The target is an FeS cluster biogenesis domain-containing protein.

Target sequence: MVVVKMSDNLFLEVQPEVFKQVPRLKDGFLLTLNDGSNQFSSAEGCCMIGDHFLLVSTQNYIPAYDLTIPCEEATVKTSEYDTTFINGHLVLEVTPSNQTIRLKNESGILDSNVQVYFDSSDAS

Starting minibinder sequence: SLLPLIAAVAITIIAAAAEVGLMNKEVRKILKKAMRSVRKLIRMAEKYEKEKEGLDPDERSYRRNKIIIRAPRLMLRTVEKIRKIKNR

All structures and binding outcomes described here are computed, and none has been tested by experiment.

The first mutant carries R77->H, with the starting design as its template. Binder R77 lies in helix 3 and rests against target S37. Predicted affinity after the mutation is greatly reduced, and no reliable binding geometry emerges. Histidine is shorter than arginine and mostly uncharged, so the position may require reach, positive charge or both.

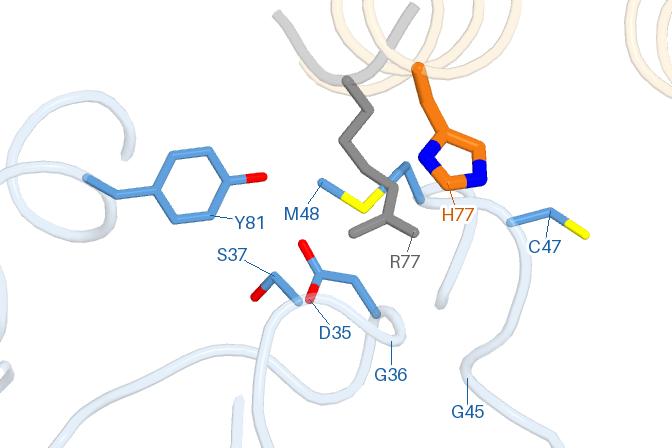
R77->H near target D35, S37 and Y81, with the old side chain in gray, the new one in orange and target residues in blue. Throughout, dashed lines are the polar contacts of just the one model drawn; some don't hold up in repeat predictions, and the text doesn't count them.

R70->V changes another helix 3 arginine, which contacts target I49 and hydrogen-bonds to the backbone of target D51. This mutant's affinity is estimated to be far lower than the template's. Its placement on the target is uncertain, plausibly because a short, nonpolar valine can neither reach the loop as arginine does nor donate a side-chain hydrogen bond.

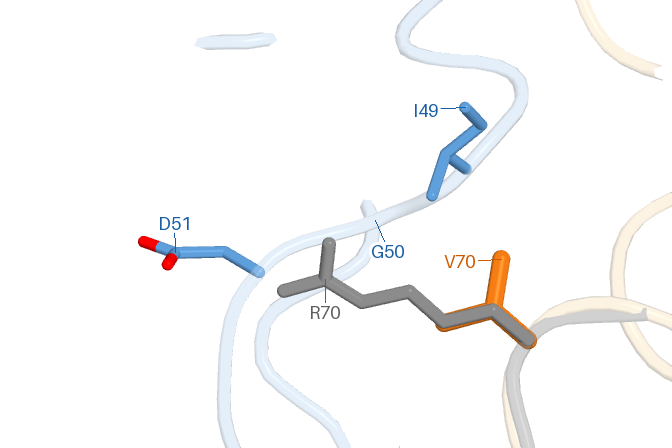
R70->V overlaid on the template's pose, beside target I49, G50 and D51.

In helix 2, S37->E replaces a binder serine that only grazes target M48 and I49. With this mutation, the modelled complex seems more loosely bound and has no well-defined arrangement. A larger, charged side chain may sit poorly beside these hydrophobic residues, although so marginal a contact offers little evidence.

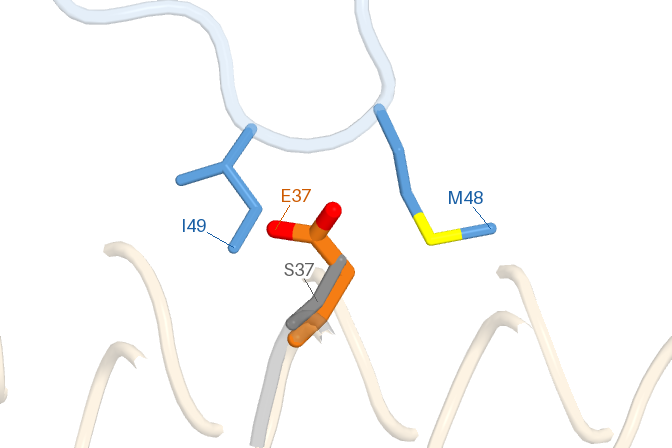
Binder S37->E beside target M48 and I49.

K81->M removes a positive charge from helix 3, where the lysine makes a glancing contact with target M48. The result is a mutant predicted to bind less well. One methionine might be expected to pack against another, but no dependable complex is obtained, and the original contact does not explain the loss.

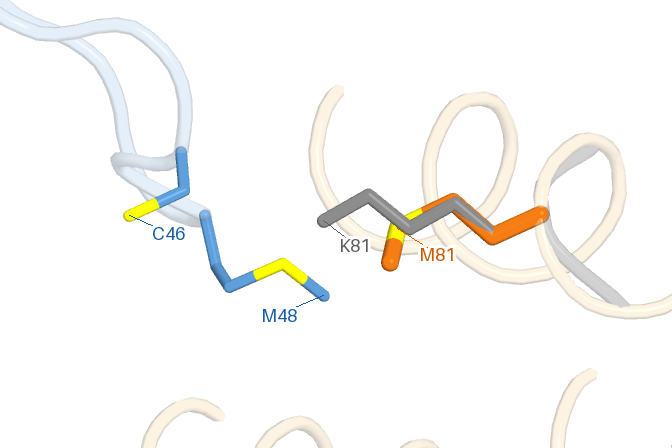
K81->M overlaid on the template's pose, near target C46 and M48.

The next mutant combines S61->N and T78->M in helix 3. Binder S61 lies against target G108 and hydrogen-bonds to the backbone of target I109, while T78 touches target M48. Judged against the template, the computed hold is much looser, and the binder cannot be placed with confidence. A small serine may suit such a close approach to the target backbone, but the effects of the two mutations cannot be separated.

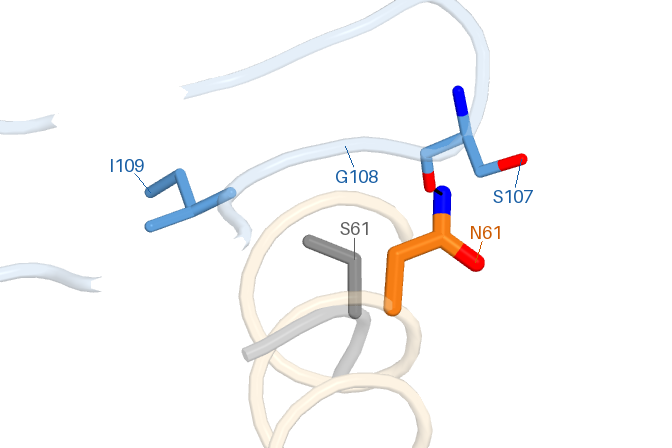
S61->N beside target S107, G108 and I109.

I69->F enlarges a helix 3 residue that nestles among target F53, F85 and L110. Predicted affinity falls sharply, leaving no trustworthy set of new contacts. Since both side chains are hydrophobic, shape is the likelier cause: a rigid aromatic ring may not fit the space that isoleucine occupies.

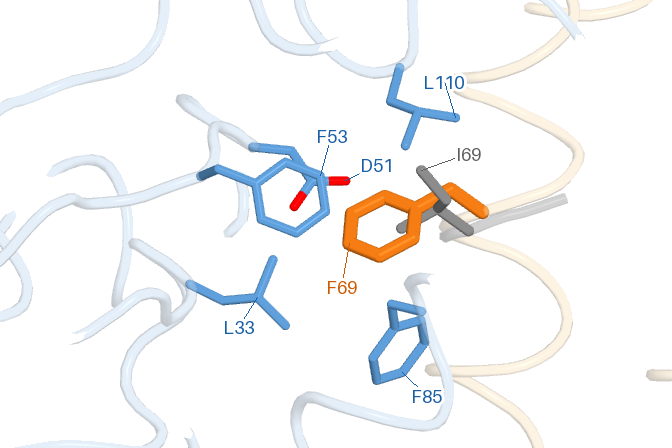
I69->F among target L33, F53, F85 and L110.

K32->R and Y62->L are introduced together. Binder K32, in helix 2, has no persistent target contact, whereas Y62, in helix 3, lies along target I109, L110, D111 and S112. The mutant's affinity is estimated to be higher than the template's, and both mutations are carried forward into a new template. R32 still makes no lasting contact, and L62 retains target I109, D111 and S112. Elsewhere, binder R70 loses its hydrogen bond to the target D51 backbone. Leucine may fit the loop more easily than tyrosine, but the contacts offer no clear explanation, and neither mutation is tested alone.

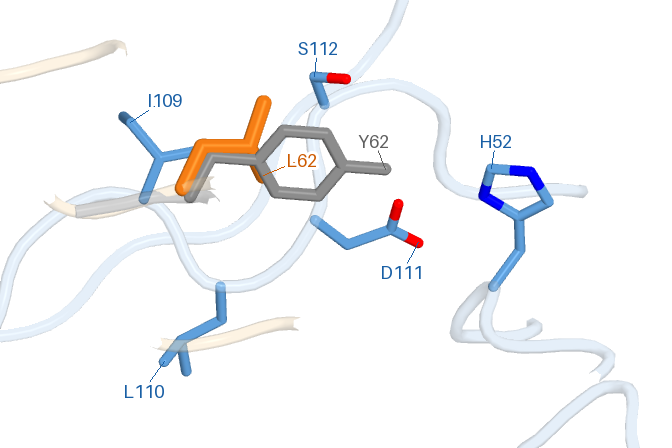
Y62->L beside target H52 and the loop from I109 to S112.

On this template, L62->Y restores the tyrosine and is paired with K81->M. Binder L62 contacts target I109, D111 and S112, and K81 now rests on target M48. With these mutations, the modelled complex seems far more loosely bound and lacks a settled geometry. Both may contribute, since K81->M is unfavorable alone in the starting design and L62->Y undoes part of a favorable pair.

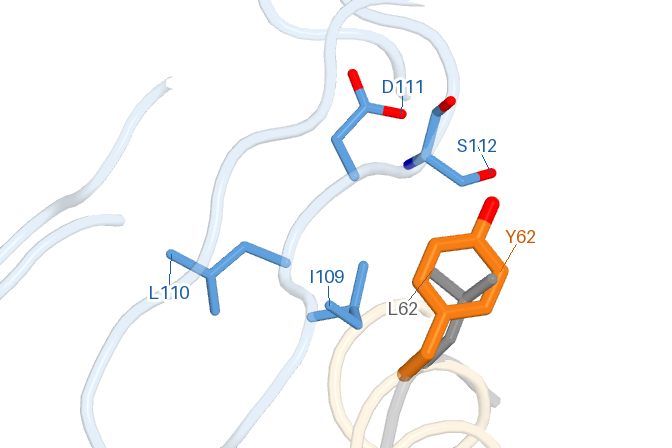
L62->Y overlaid on the template's pose, beside target I109, L110, D111 and S112.

R73->V replaces a helix 3 arginine that contacts target D35, G50 and F85 and hydrogen-bonds to the target backbone at I49 and G50. This mutant is predicted to bind much worse, with no reliable placement. Arginine offers both a long stem for packing and a charged tip for hydrogen bonding, and valine probably substitutes for neither.

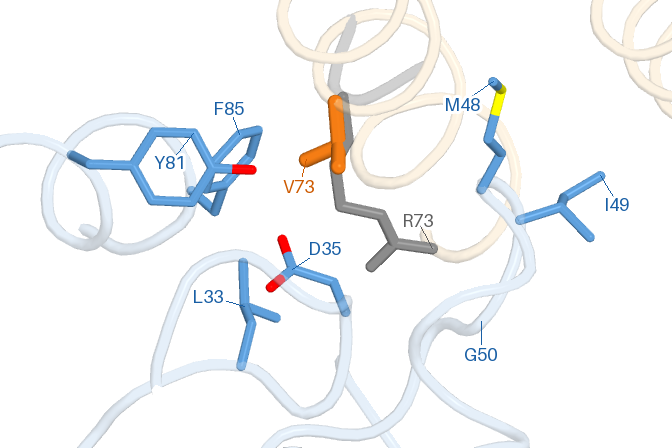
R73->V overlaid on the template's pose, near target D35, I49, G50 and F85.

R70->H and R73->L alter neighbouring turns of helix 3. In the template, R70 touches target I49 and forms a salt bridge with target D51, while R73 engages target D35, I49, G50 and F85. Relative to that design, the expected hold is far looser, and the binding mode is unresolved. The loss cannot be apportioned, but it agrees with the separate valine mutants in suggesting that this acidic region favors long, positively charged hydrogen-bond donors.

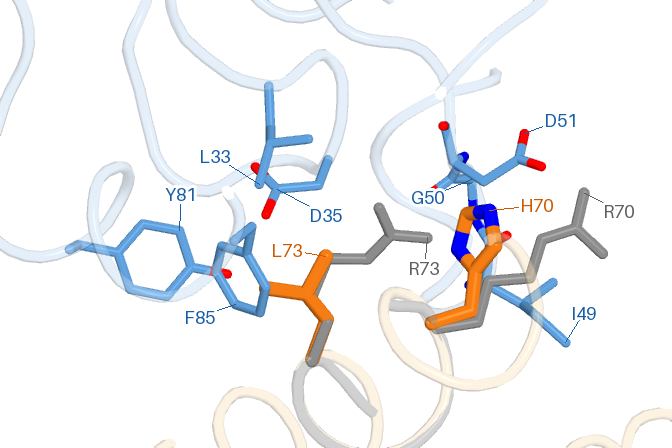
R70->H and R73->L overlaid on the template's pose, near target D35, I49, D51 and F85.

P72->K exchanges a proline within helix 3 that only brushes target F85. Predicted affinity after the mutation is greatly improved, and the mutant becomes the template. K72 lies against target T84 and F85 and hydrogen-bonds to the T84 backbone. Its neighbours also gain interactions: binder R73 forms a salt bridge with target D51, binder L76 meets target T84, and binder R77 hydrogen-bonds to the backbone of target D35. Proline lacks the amide hydrogen needed for regular helical bonding, so its removal may let this whole segment settle against the target. How much is owed to losing proline and how much to gaining lysine remains open.

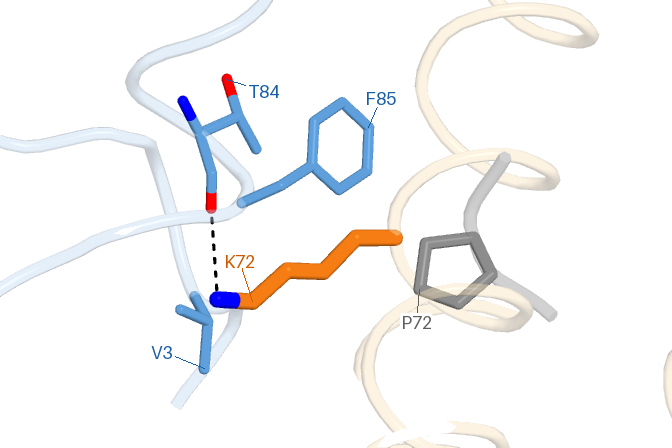
P72->K beside target V3, T84 and F85.

L62->K places a positive charge where the binder's leucine touches target I109 and D111. The mutant's affinity is estimated to be far below the template's. K62 keeps only the I109 contact, and the binder shifts on the target. No salt bridge forms with target D111, which shows that an opposite charge nearby does not guarantee pairing. The flexible lysine may simply pack less well against this loop.

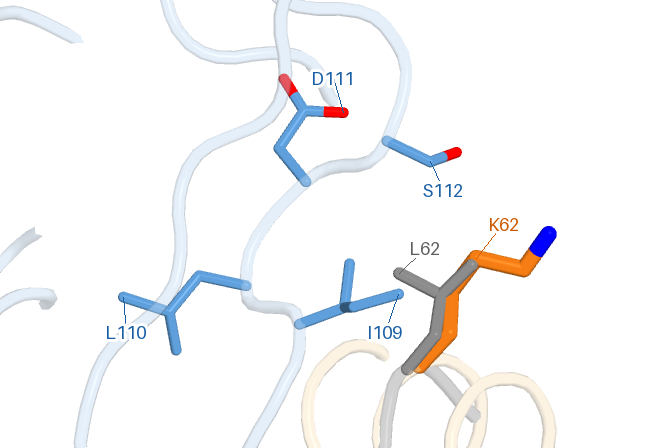
L62->K beside target I109, L110, D111 and S112.

N65->F replaces a helix 3 asparagine that hydrogen-bonds to target S107 and to the backbone of target I109, and also touches target L110. With this mutation, the modelled complex seems more loosely bound. F65 sits against target F53 and L110 but makes no hydrogen bonds. Binder L62 and K66 gain contact with target S112 and D51, respectively, while binder I69 trades target F53 for L33. The added packing apparently does not repay the loss of polar anchoring and the disturbance around I69.

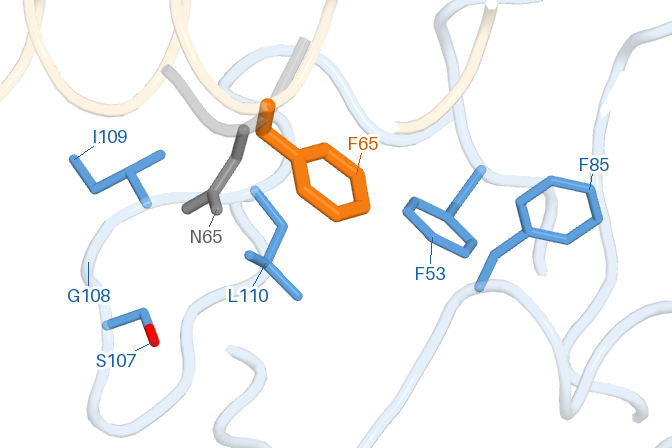
N65->F near target F53, S107, I109 and L110.

N65->S is next combined with K66->N, changing both the asparagine bonded to target S107 and I109 and an adjacent lysine that lightly touches target D51. The pair is predicted to bind much worse, and no credible complex results. Serine is polar but may be too short to reproduce the asparagine's hydrogen bonds. Removing a positive charge near target D51 could also contribute.

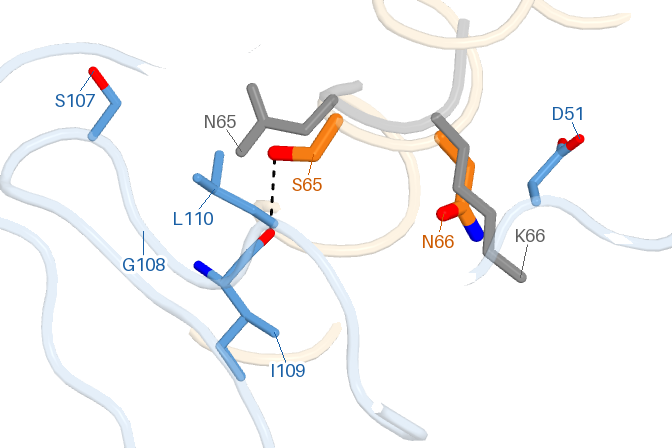
N65->S and K66->N near target D51, S107, I109 and L110.

T78->S removes a methyl group from a helix 3 residue that has no sustained target contact in the current template. By comparison with that template, the computed hold is neither appreciably firmer nor looser, and the mutation is not retained. S78 likewise stays clear of the target, which probably explains why this conservative change is tolerated.

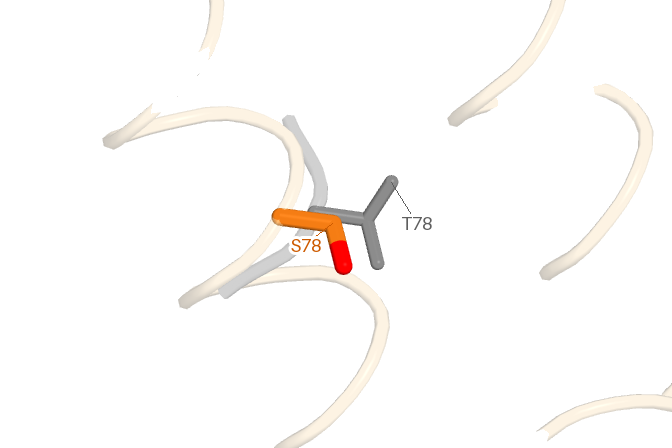
T78->S, with no target residue close enough to be drawn.

L62->E and M75->L both fall in helix 3, where L62 contacts target I109 and D111 and M75 has no regular partner on the target. Predicted affinity is essentially unchanged, so the template stands. L75 remains out of contact. E62 lies along target I109, D111 and S112 and hydrogen-bonds to both the side chain and backbone of S112, but it brings its negative charge close to that of D111. These effects may cancel, assuming M75->L contributes little. Set beside the lysine mutant, the result suggests that fit to this loop matters more than charge alone.

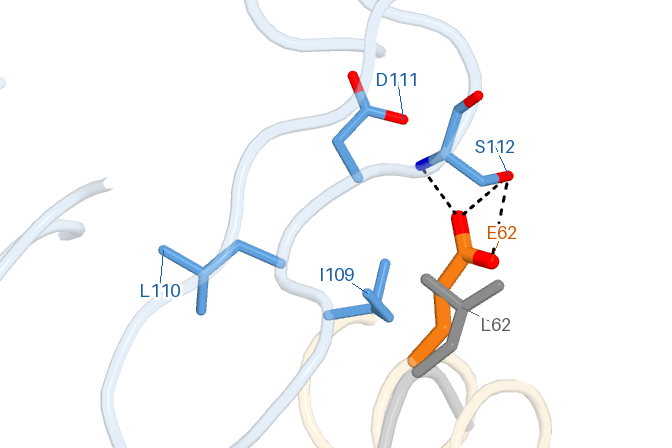
L62->E beside target I109, L110, D111 and S112.

P4->E alters a helix 1 residue with no stable target contact, and the accompanying N65->Y replaces the asparagine that engages target S107, I109 and L110. With both, the modelled complex seems much more loosely bound. E4 does not engage the target, while Y65 contacts target F53 and L110 and hydrogen-bonds to the backbone of target F85. As with phenylalanine, binder L62 and K66 gain target S112 and D51, and binder I69 loses target F53. An aromatic ring again appears to sacrifice the loop hydrogen bonds and crowd I69, although P4->E may share in the loss.

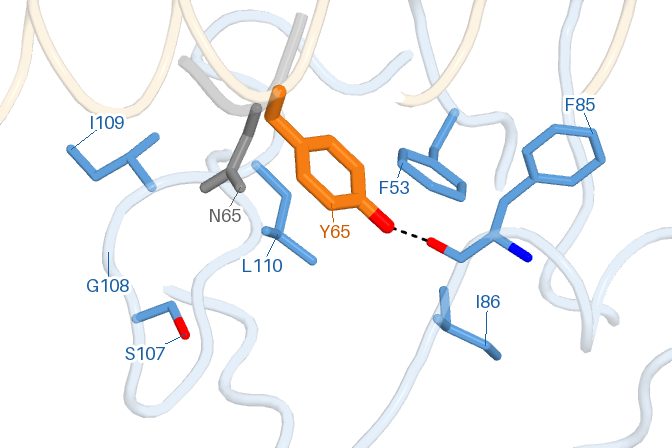
N65->Y near target F53, F85, S107 and L110.

L62->Y is now paired with K72->L. Binder L62 touches target I109 and D111, and K72 rests on target T84 and F85 while bonding to the T84 backbone. This combination is expected to bind far worse, and its position on the target is indeterminate. A leucine side chain cannot supply the lysine's hydrogen bond, but Y62 also appears in an earlier unfavorable pair, so either mutation could be responsible.

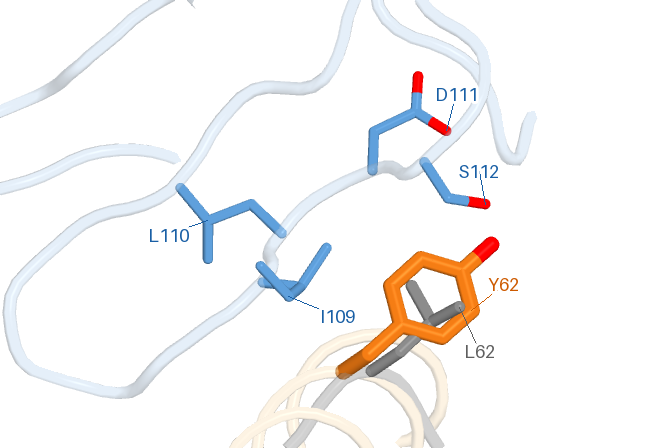
L62->Y superimposed on the template's pose, along the target loop from I109 to S112.

A8->R introduces a long, charged side chain in helix 1, where the alanine makes no consistent contact with the target. Judged against the template, the predicted hold is about the same, and the mutation is not kept. R8 finds no lasting partner either, which suggests that the position lies outside the working interface.

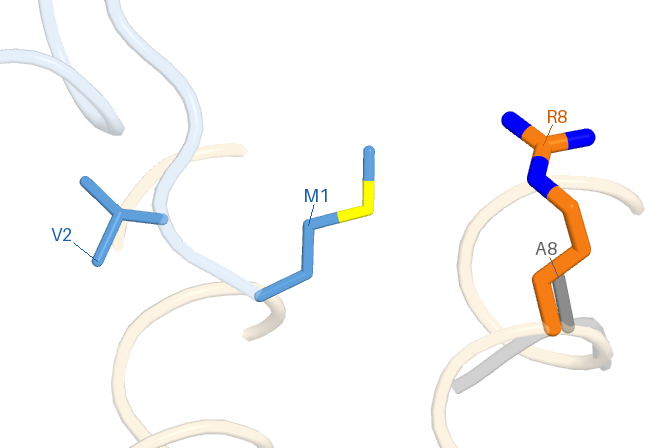
A8->R near target M1 and V2.

The best design overall carries K32->R, Y62->L and P72->K. It is predicted to bind far better than the starting design, and its interface is modelled with confidence.

Final minibinder sequence: SLLPLIAAVAITIIAAAAEVGLMNKEVRKILRKAMRSVRKLIRMAEKYEKEKEGLDPDERSLRRNKIIIRAKRLMLRTVEKIRKIKNR

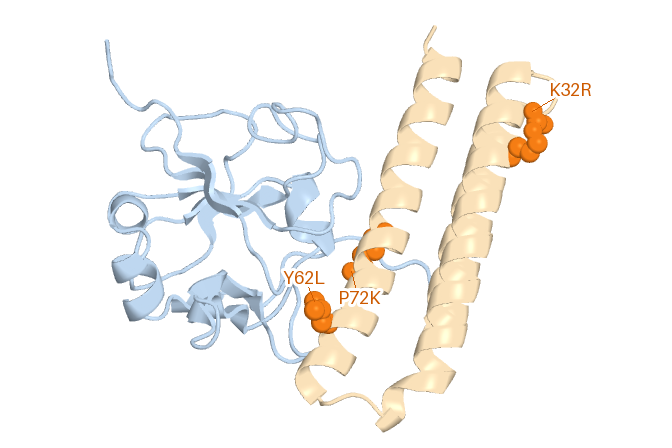
The final complex, with the target in pale blue, the binder in pale orange and the side chains that differ from the start as orange spheres.

Taken together, the predictions favor a binder that presents one face of helix 3 to the target. At the start of that helix, binder D58 forms a salt bridge with target R102, and the small polar S61 and N65 hydrogen-bond to the target loop from S107 to I109. Binder position 62 needs a side chain that lies well along target I109 and D111, with leucine serving and glutamate apparently tolerated. In the middle, a branched aliphatic residue, I69, suits target F53 and F85.

Further along, the predictions favor lysine over proline at binder position 72, where it engages target T84 and F85, while the hydrophobic L76 covers target Y81, T84 and F85. Arginines are preferred at binder positions 70, 73 and 77, the first two pairing with target D51 and the third with target D35. The changes to avoid, on these predictions, are proline at 72, shorter uncharged replacements for those arginines, aromatic rings at 65 or 69, and lysine at 62. Binder positions 8 and 78 accept arginine and serine, respectively, without predicted benefit, but the margins of the interface are not always permissive, since S37->E and K81->M each weaken computed binding.